Engineer: The target is a MarR family transcriptional regulator from Hyphomicrobiales.

Target sequence: MVEIVDELKAKLVEIDGQMEALRREIAVLDAQKAAFKTVIKVYDPAFELAAPPSRTRHASTRETASGRVTELLKGRNNRHIVLDILRHCESPTTTAEIAERFTNDADLGDEAARLESALTSRFSATLNGLLKQGLVRQAGTADGRRHLWEISR

Starting minibinder: SDPLRRFEQALEREVERGSLVEALEELYDSFVIFLEMFGTDEELEALRRIYERYKRKAEAAHQ

All structures and binding effects here are computed, not measured.

Will the target be bound less tightly after the binder mutation F34→R?

Analyst: Yes, less tightly, the predictions say. F34, on the binder's second helix, rests against the target's V39. With arginine, no reliable complex emerges, probably because a charge suits that nonpolar spot poorly.

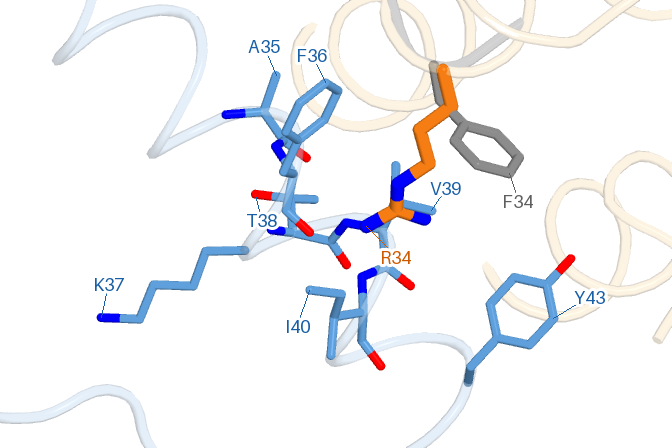
F34→R overlaid on the earlier pose near target V39 and Y43, with the old side chain gray, the new orange and the target blue. In every panel, a dashed line is a polar contact in that particular model; the description keeps to bonds found in a majority of the models.

Engineer: Verdict on R6→L with F31→Y?

Analyst: Predicted to be detrimental. R6, on the first helix, lies against target Y43, and F31 against target V39 and V42. The pair leaves the placement uncertain. A hydroxyl may be unwelcome among valines, but either mutation could be responsible.

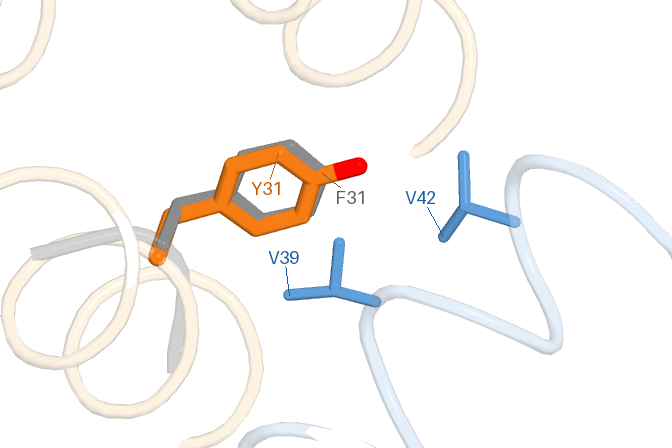
F31→Y beside target V39 and V42.

Engineer: What's the effect of D41→G on binding?

Analyst: Negative, as modelled. D41, on the third helix, hydrogen-bonds to target N77 and forms a salt bridge with target R79. Glycine has no side chain for either job, and the design finds no dependable pose.

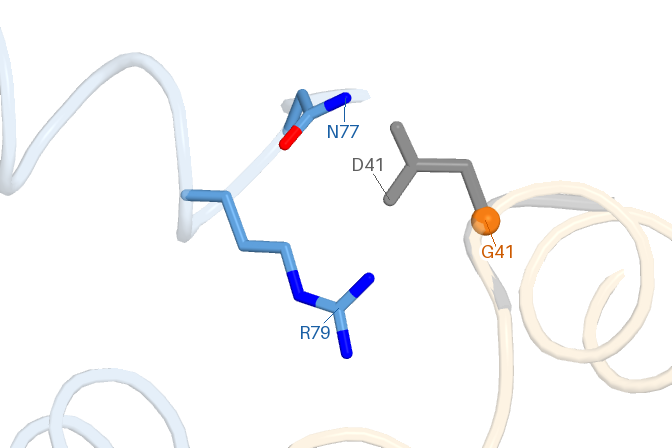
D41→G overlaid on the earlier pose near target N77 and R79.

Engineer: True or false: the S30→V design binds less tightly than the template, our best so far.

Analyst: True, it is predicted to bind less tightly. S30 nestles against target A35 and T38. Branched valine may crowd that space, though the docking is too uncertain to tell.

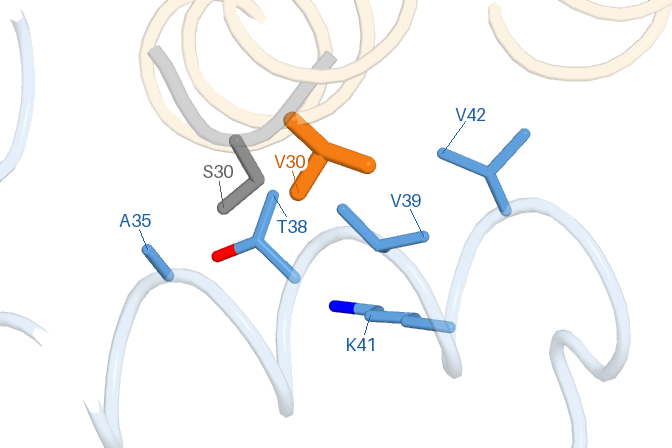
S30→V near target A35, T38 and V39.

Engineer: Is the M37→I design a poorer binder than the template?

Analyst: No, it is predicted to be better, and it becomes the template. Methionine touches target F36, A125 and N128. Isoleucine keeps F36 and A125, and binder I33 now reaches A125 too. The shorter, stiffer side chain may let the helix settle more snugly.

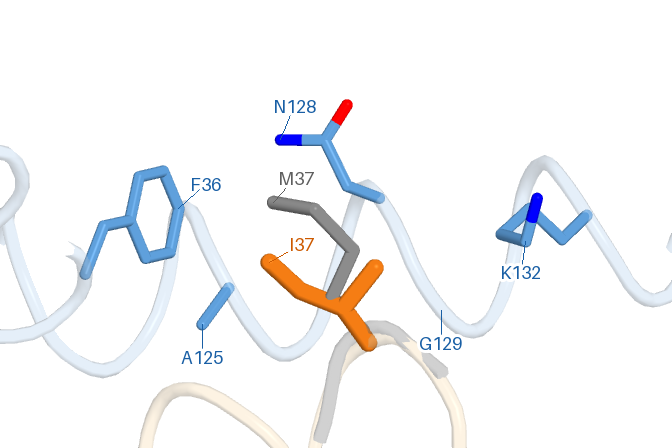
M37→I near target F36, A125 and N128.

Engineer: Will the target be bound less tightly after D29→T and R48→E?

Analyst: No, more tightly in the model, so both carry forward. D29 hydrogen-bonds to target S66 and T70, whereas threonine bonds to S66 and R122. R48 has no lasting contact, but glutamate lies against target K74 and hydrogen-bonds to the G75 backbone. Binder K55 also gains a salt bridge with target E71. An acid plausibly suits that lysine-bearing loop, though the credit can't be divided.

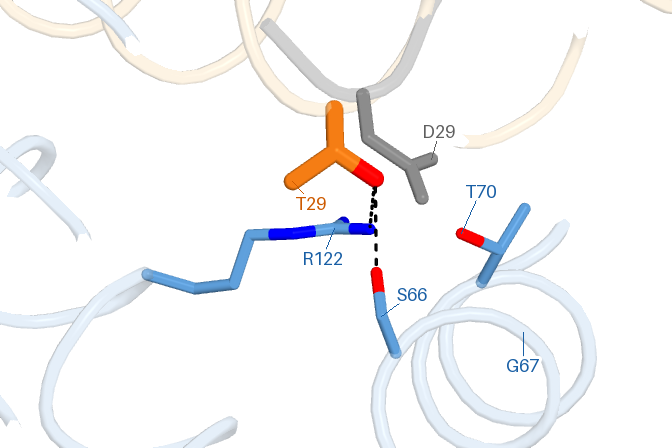
D29→T near target S66, T70 and R122.

Engineer: Verdict on S30→A with E36→L?

Analyst: Strongly detrimental by prediction, with no trustworthy pose. S30 loses its hydroxyl beside target A35 and T38. E36 hydrogen-bonds to target N78, T126 and the R79 backbone, and pairs with R79's charge. Leucine's side chain can do none of that, making it the likelier culprit, though it isn't tested alone.

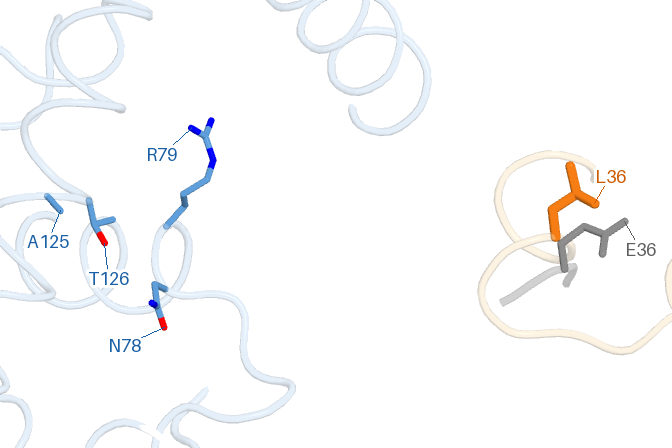
E36→L among target N78, R79, A125 and T126.

Engineer: What's the effect of I37→M with A61→L?

Analyst: Very negative, computationally. I37 sits against target F36 and A125, while A61, near the binder's end, has no regular contact. The design no longer docks convincingly. It undoes an earlier gain, but the contacts don't explain so large a drop.

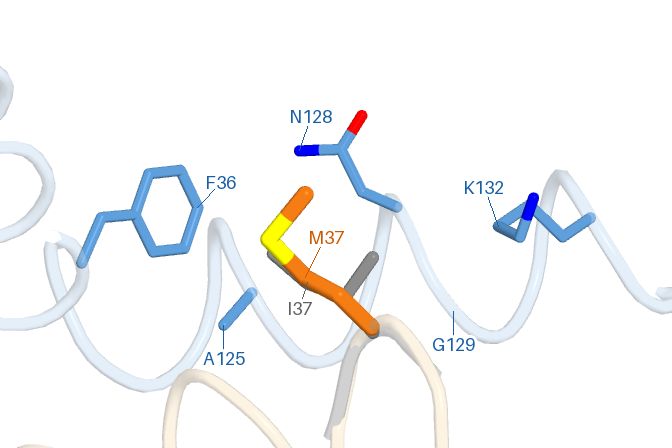
I37→M overlaid on the earlier pose near target F36 and A125.

Engineer: True or false: the F34→L design binds less tightly than the template.

Analyst: True, much less tightly, by prediction. Leucine still meets target V39. Binder T29 gains a hydrogen bond to target T70, but binder K55 ends up near the like-charged target K74. Since arginine also fares badly, the site seems to favor the broad aromatic ring.

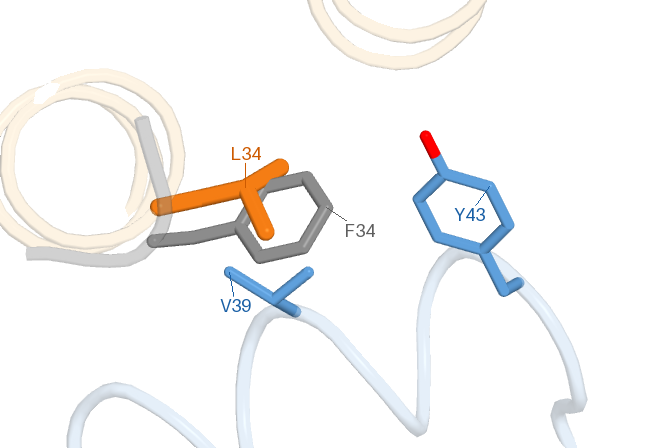
F34→L beside target V39 and Y43.

Engineer: Is the design with D41→E and E48→K a poorer binder?

Analyst: Yes, it is expected to be poorer. The longer E41 only grazes target N77 and R79, losing aspartate's hydrogen bond and salt bridge. K48 trades target K74 and G75 for a hydrogen bond to the R76 backbone. Binder L35 also loses its backbone bond to target R79. Either mutation could be costly.

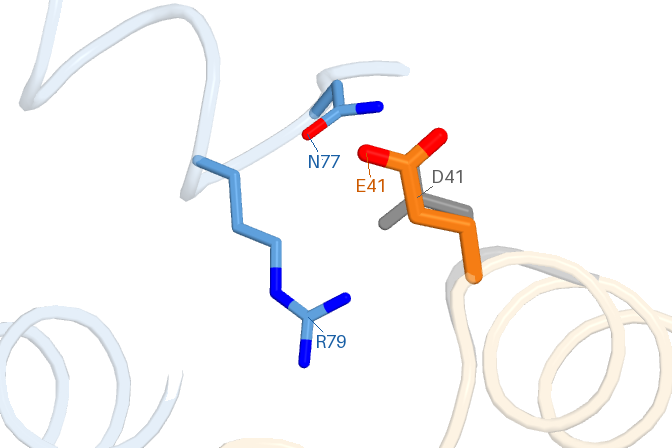
D41→E beside target N77 and R79.

Engineer: Will the target be bound less tightly after R6→K and T29→D?

Analyst: Yes, far less tightly, as computed. Lysine still lies against target Y43. Aspartate keeps the hydrogen bond to target S66, adds one to T70 and forms a salt bridge with R122, while binder F38 loses touch with target K132. A new salt bridge is evidently no guarantee, and neither mutation can be singled out.

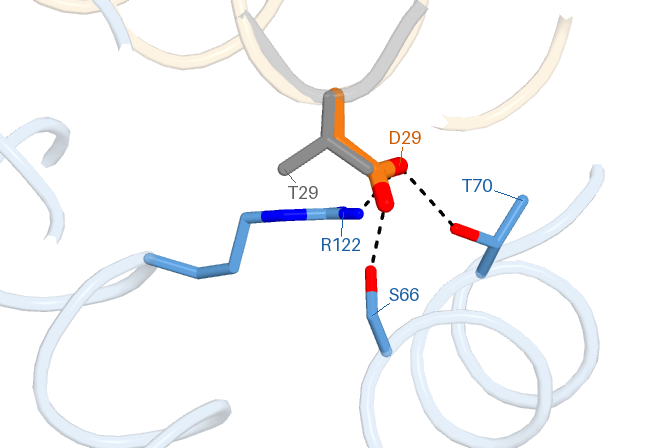
T29→D near target S66, T70 and R122.

Engineer: Verdict on E26→K?

Analyst: Neutral in the predictions, so the template stays. Glutamate only brushes target T38, and lysine leans on it more fully. Tolerance of a charge reversal suggests a peripheral position.

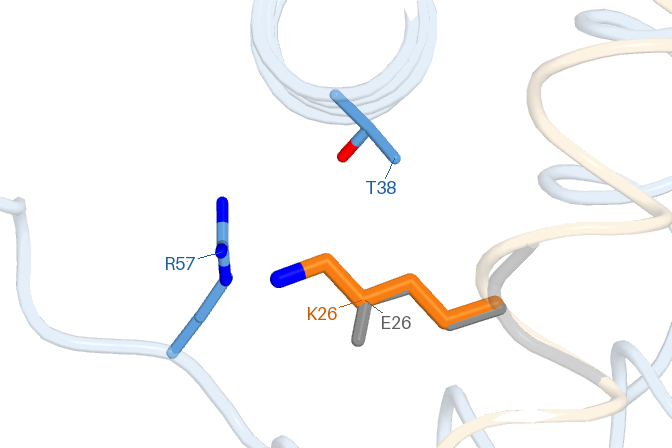
E26→K near target T38 and R57.

Engineer: What's the effect of E36→D?

Analyst: Sharply negative, as predicted, with no settled pose. Aspartate keeps the charge but is a carbon shorter, so it probably can't span glutamate's network with target N78, R79 and T126.

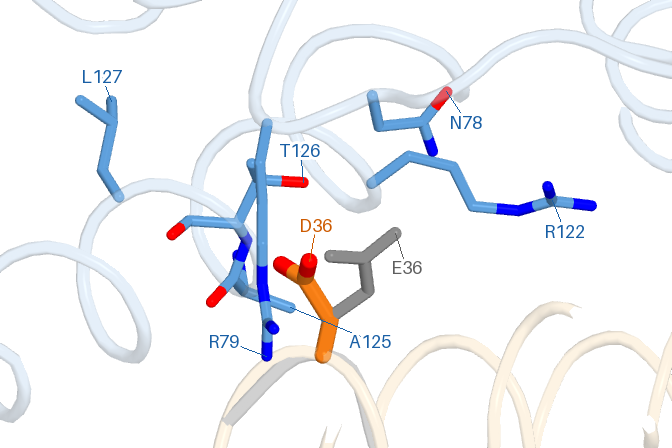
E36→D overlaid on the earlier pose near target N78, R79 and T126.

Engineer: True or false: the A23→E design binds less tightly than the template.

Analyst: False; it is predicted to bind more tightly and becomes the template. Neither residue holds a contact with the target. However, nearby binder E25 gains a hydrogen bond to target S66 and a salt bridge with R122. The benefit looks indirect, perhaps from a small shift of the second helix.

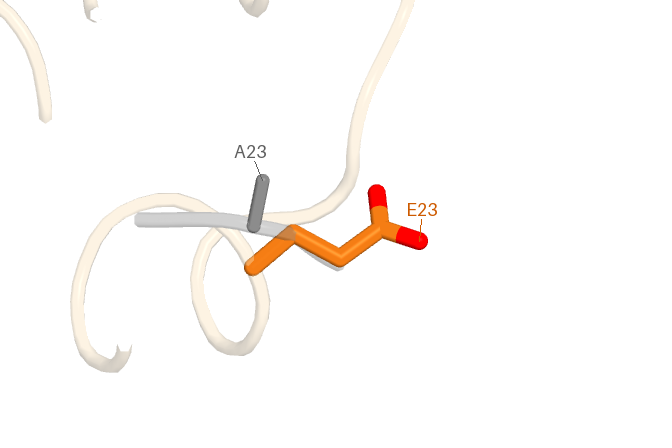
A23→E, with no target residue close enough to draw.

Engineer: Is the D2→V design a poorer binder?

Analyst: No, it is modelled as about equivalent, and D2 stays. A hydrogen bond to target Y43 gives way to nonpolar contact with the same residue. Tyrosine can accommodate either kind of partner.

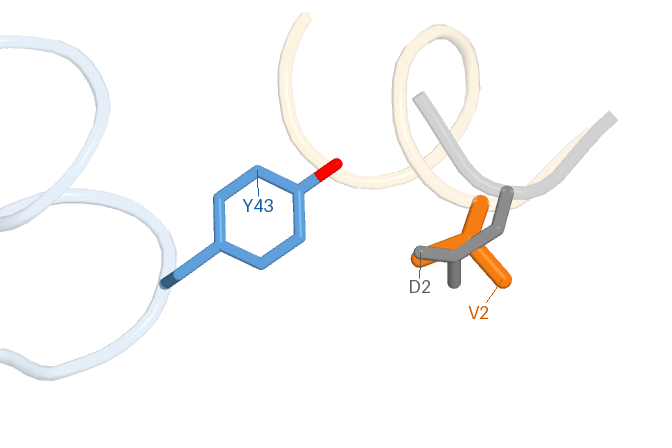
D2→V beside target Y43.

Engineer: Will the target be bound less tightly after I37→M alone?

Analyst: Yes, less tightly, by prediction. Methionine still touches target F36 and A125, but binder F38 slips off target K132. Isoleucine again seems the better fit. The drop is milder than with A61→L included, hinting that the leucine does harm too, although the templates differ.

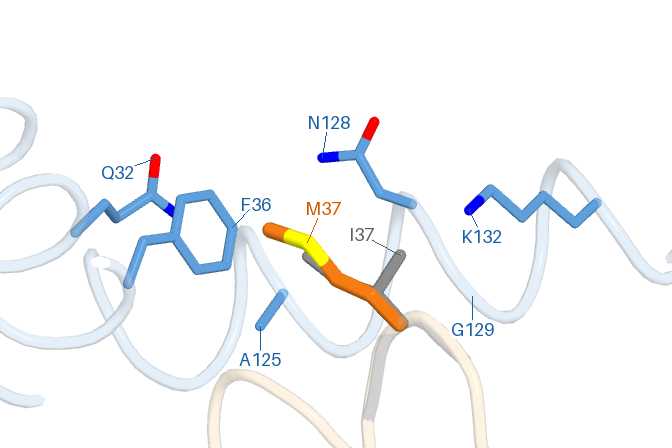
I37→M near target F36, A125 and K132.

Engineer: Verdict on R6→G?

Analyst: Detrimental, as computed. Arginine's long side chain lies along target Y43, whereas glycine hardly reaches V42 or Y43. Binder D2 gains a backbone hydrogen bond to Y43, and binder I33 and F34 meet target Q32 and F36, respectively, apparently without compensating. Glycine may also loosen the first helix.

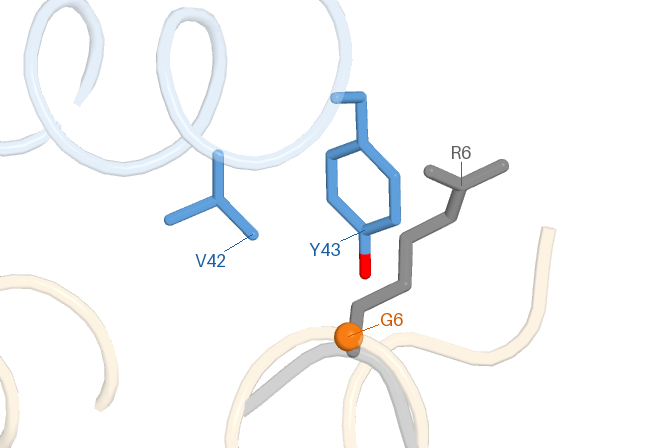
R6→G near target V42 and Y43.

Engineer: What's the effect of Y28→H?

Analyst: Strongly negative in the model. Histidine still touches target T70, but binder E25 loses its hydrogen bond to T70 and its salt bridge with R122, and binder E48 leaves target K74. The larger tyrosine ring may keep those residues in position.

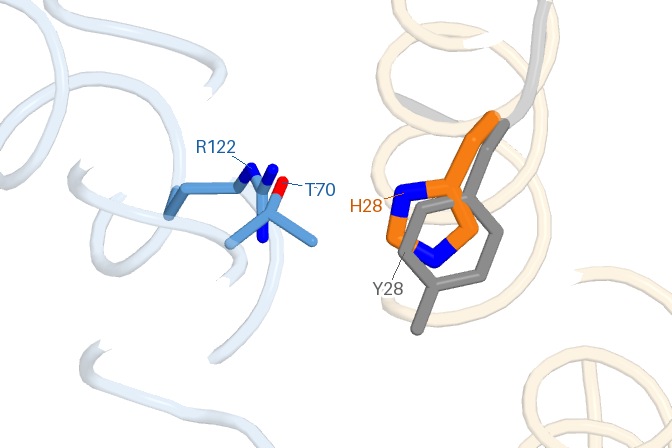
Y28→H near target T70 and R122.

Engineer: True or false: the F38→L design binds less tightly than the template.

Analyst: True, and the predicted loss is large. Both side chains touch target K132, so the contacts alone don't explain it. A flat ring may cover the lysine better, or interact with its charge as leucine cannot.

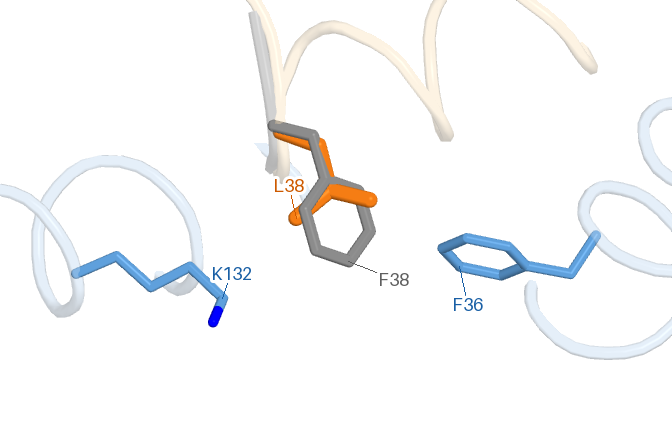
F38→L near target F36 and K132.

Engineer: Which design is best overall?

Analyst: The one carrying A23→E, D29→T, M37→I and R48→E. It is predicted to bind far better than the start, with a confidently modelled interface.

Its sequence: SDPLRRFEQALEREVERGSLVEELEELYTSFVIFLEIFGTDEELEALERIYERYKRKAEAAHQ

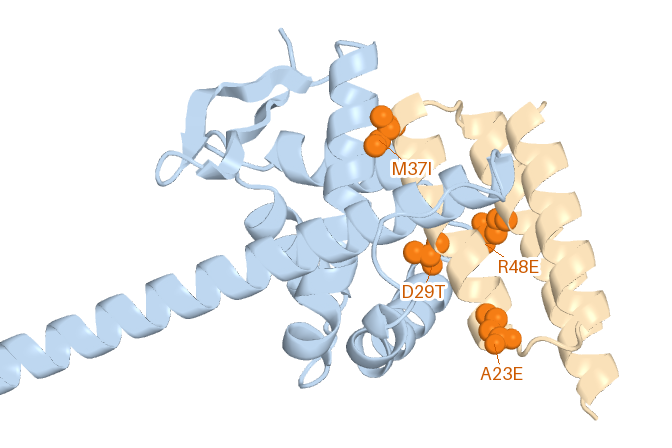
The final complex, with the target pale blue, the binder pale orange and side chains that differ from the start as orange spheres.

Engineer: What does this target want from a binder?

Analyst: The predictions favor a second helix that carries most of the interface, with aromatic rings at Y28, F34 and F38 against target T70, V39 and K132. They favor small S30 beside target A35 and T38, and branched I37 against target F36 and A125. On the first helix, R6 supplies a long side chain for target Y43.

Acids need the appropriate reach: glutamate at binder 36 and aspartate at 41, both engaging target R79. Binder E25 pairs with target R122, apparently helped by binder E23. T29 and E48 are favored together, and support for F31 also comes only from a paired mutation. Binder positions 2 and 26 tolerate the changes tried.

The predictions argue against shrinking those aromatic rings, putting a charge at binder 34, valine at 30 or glycine at 6 or 41, and shortening E36, even when its charge is kept.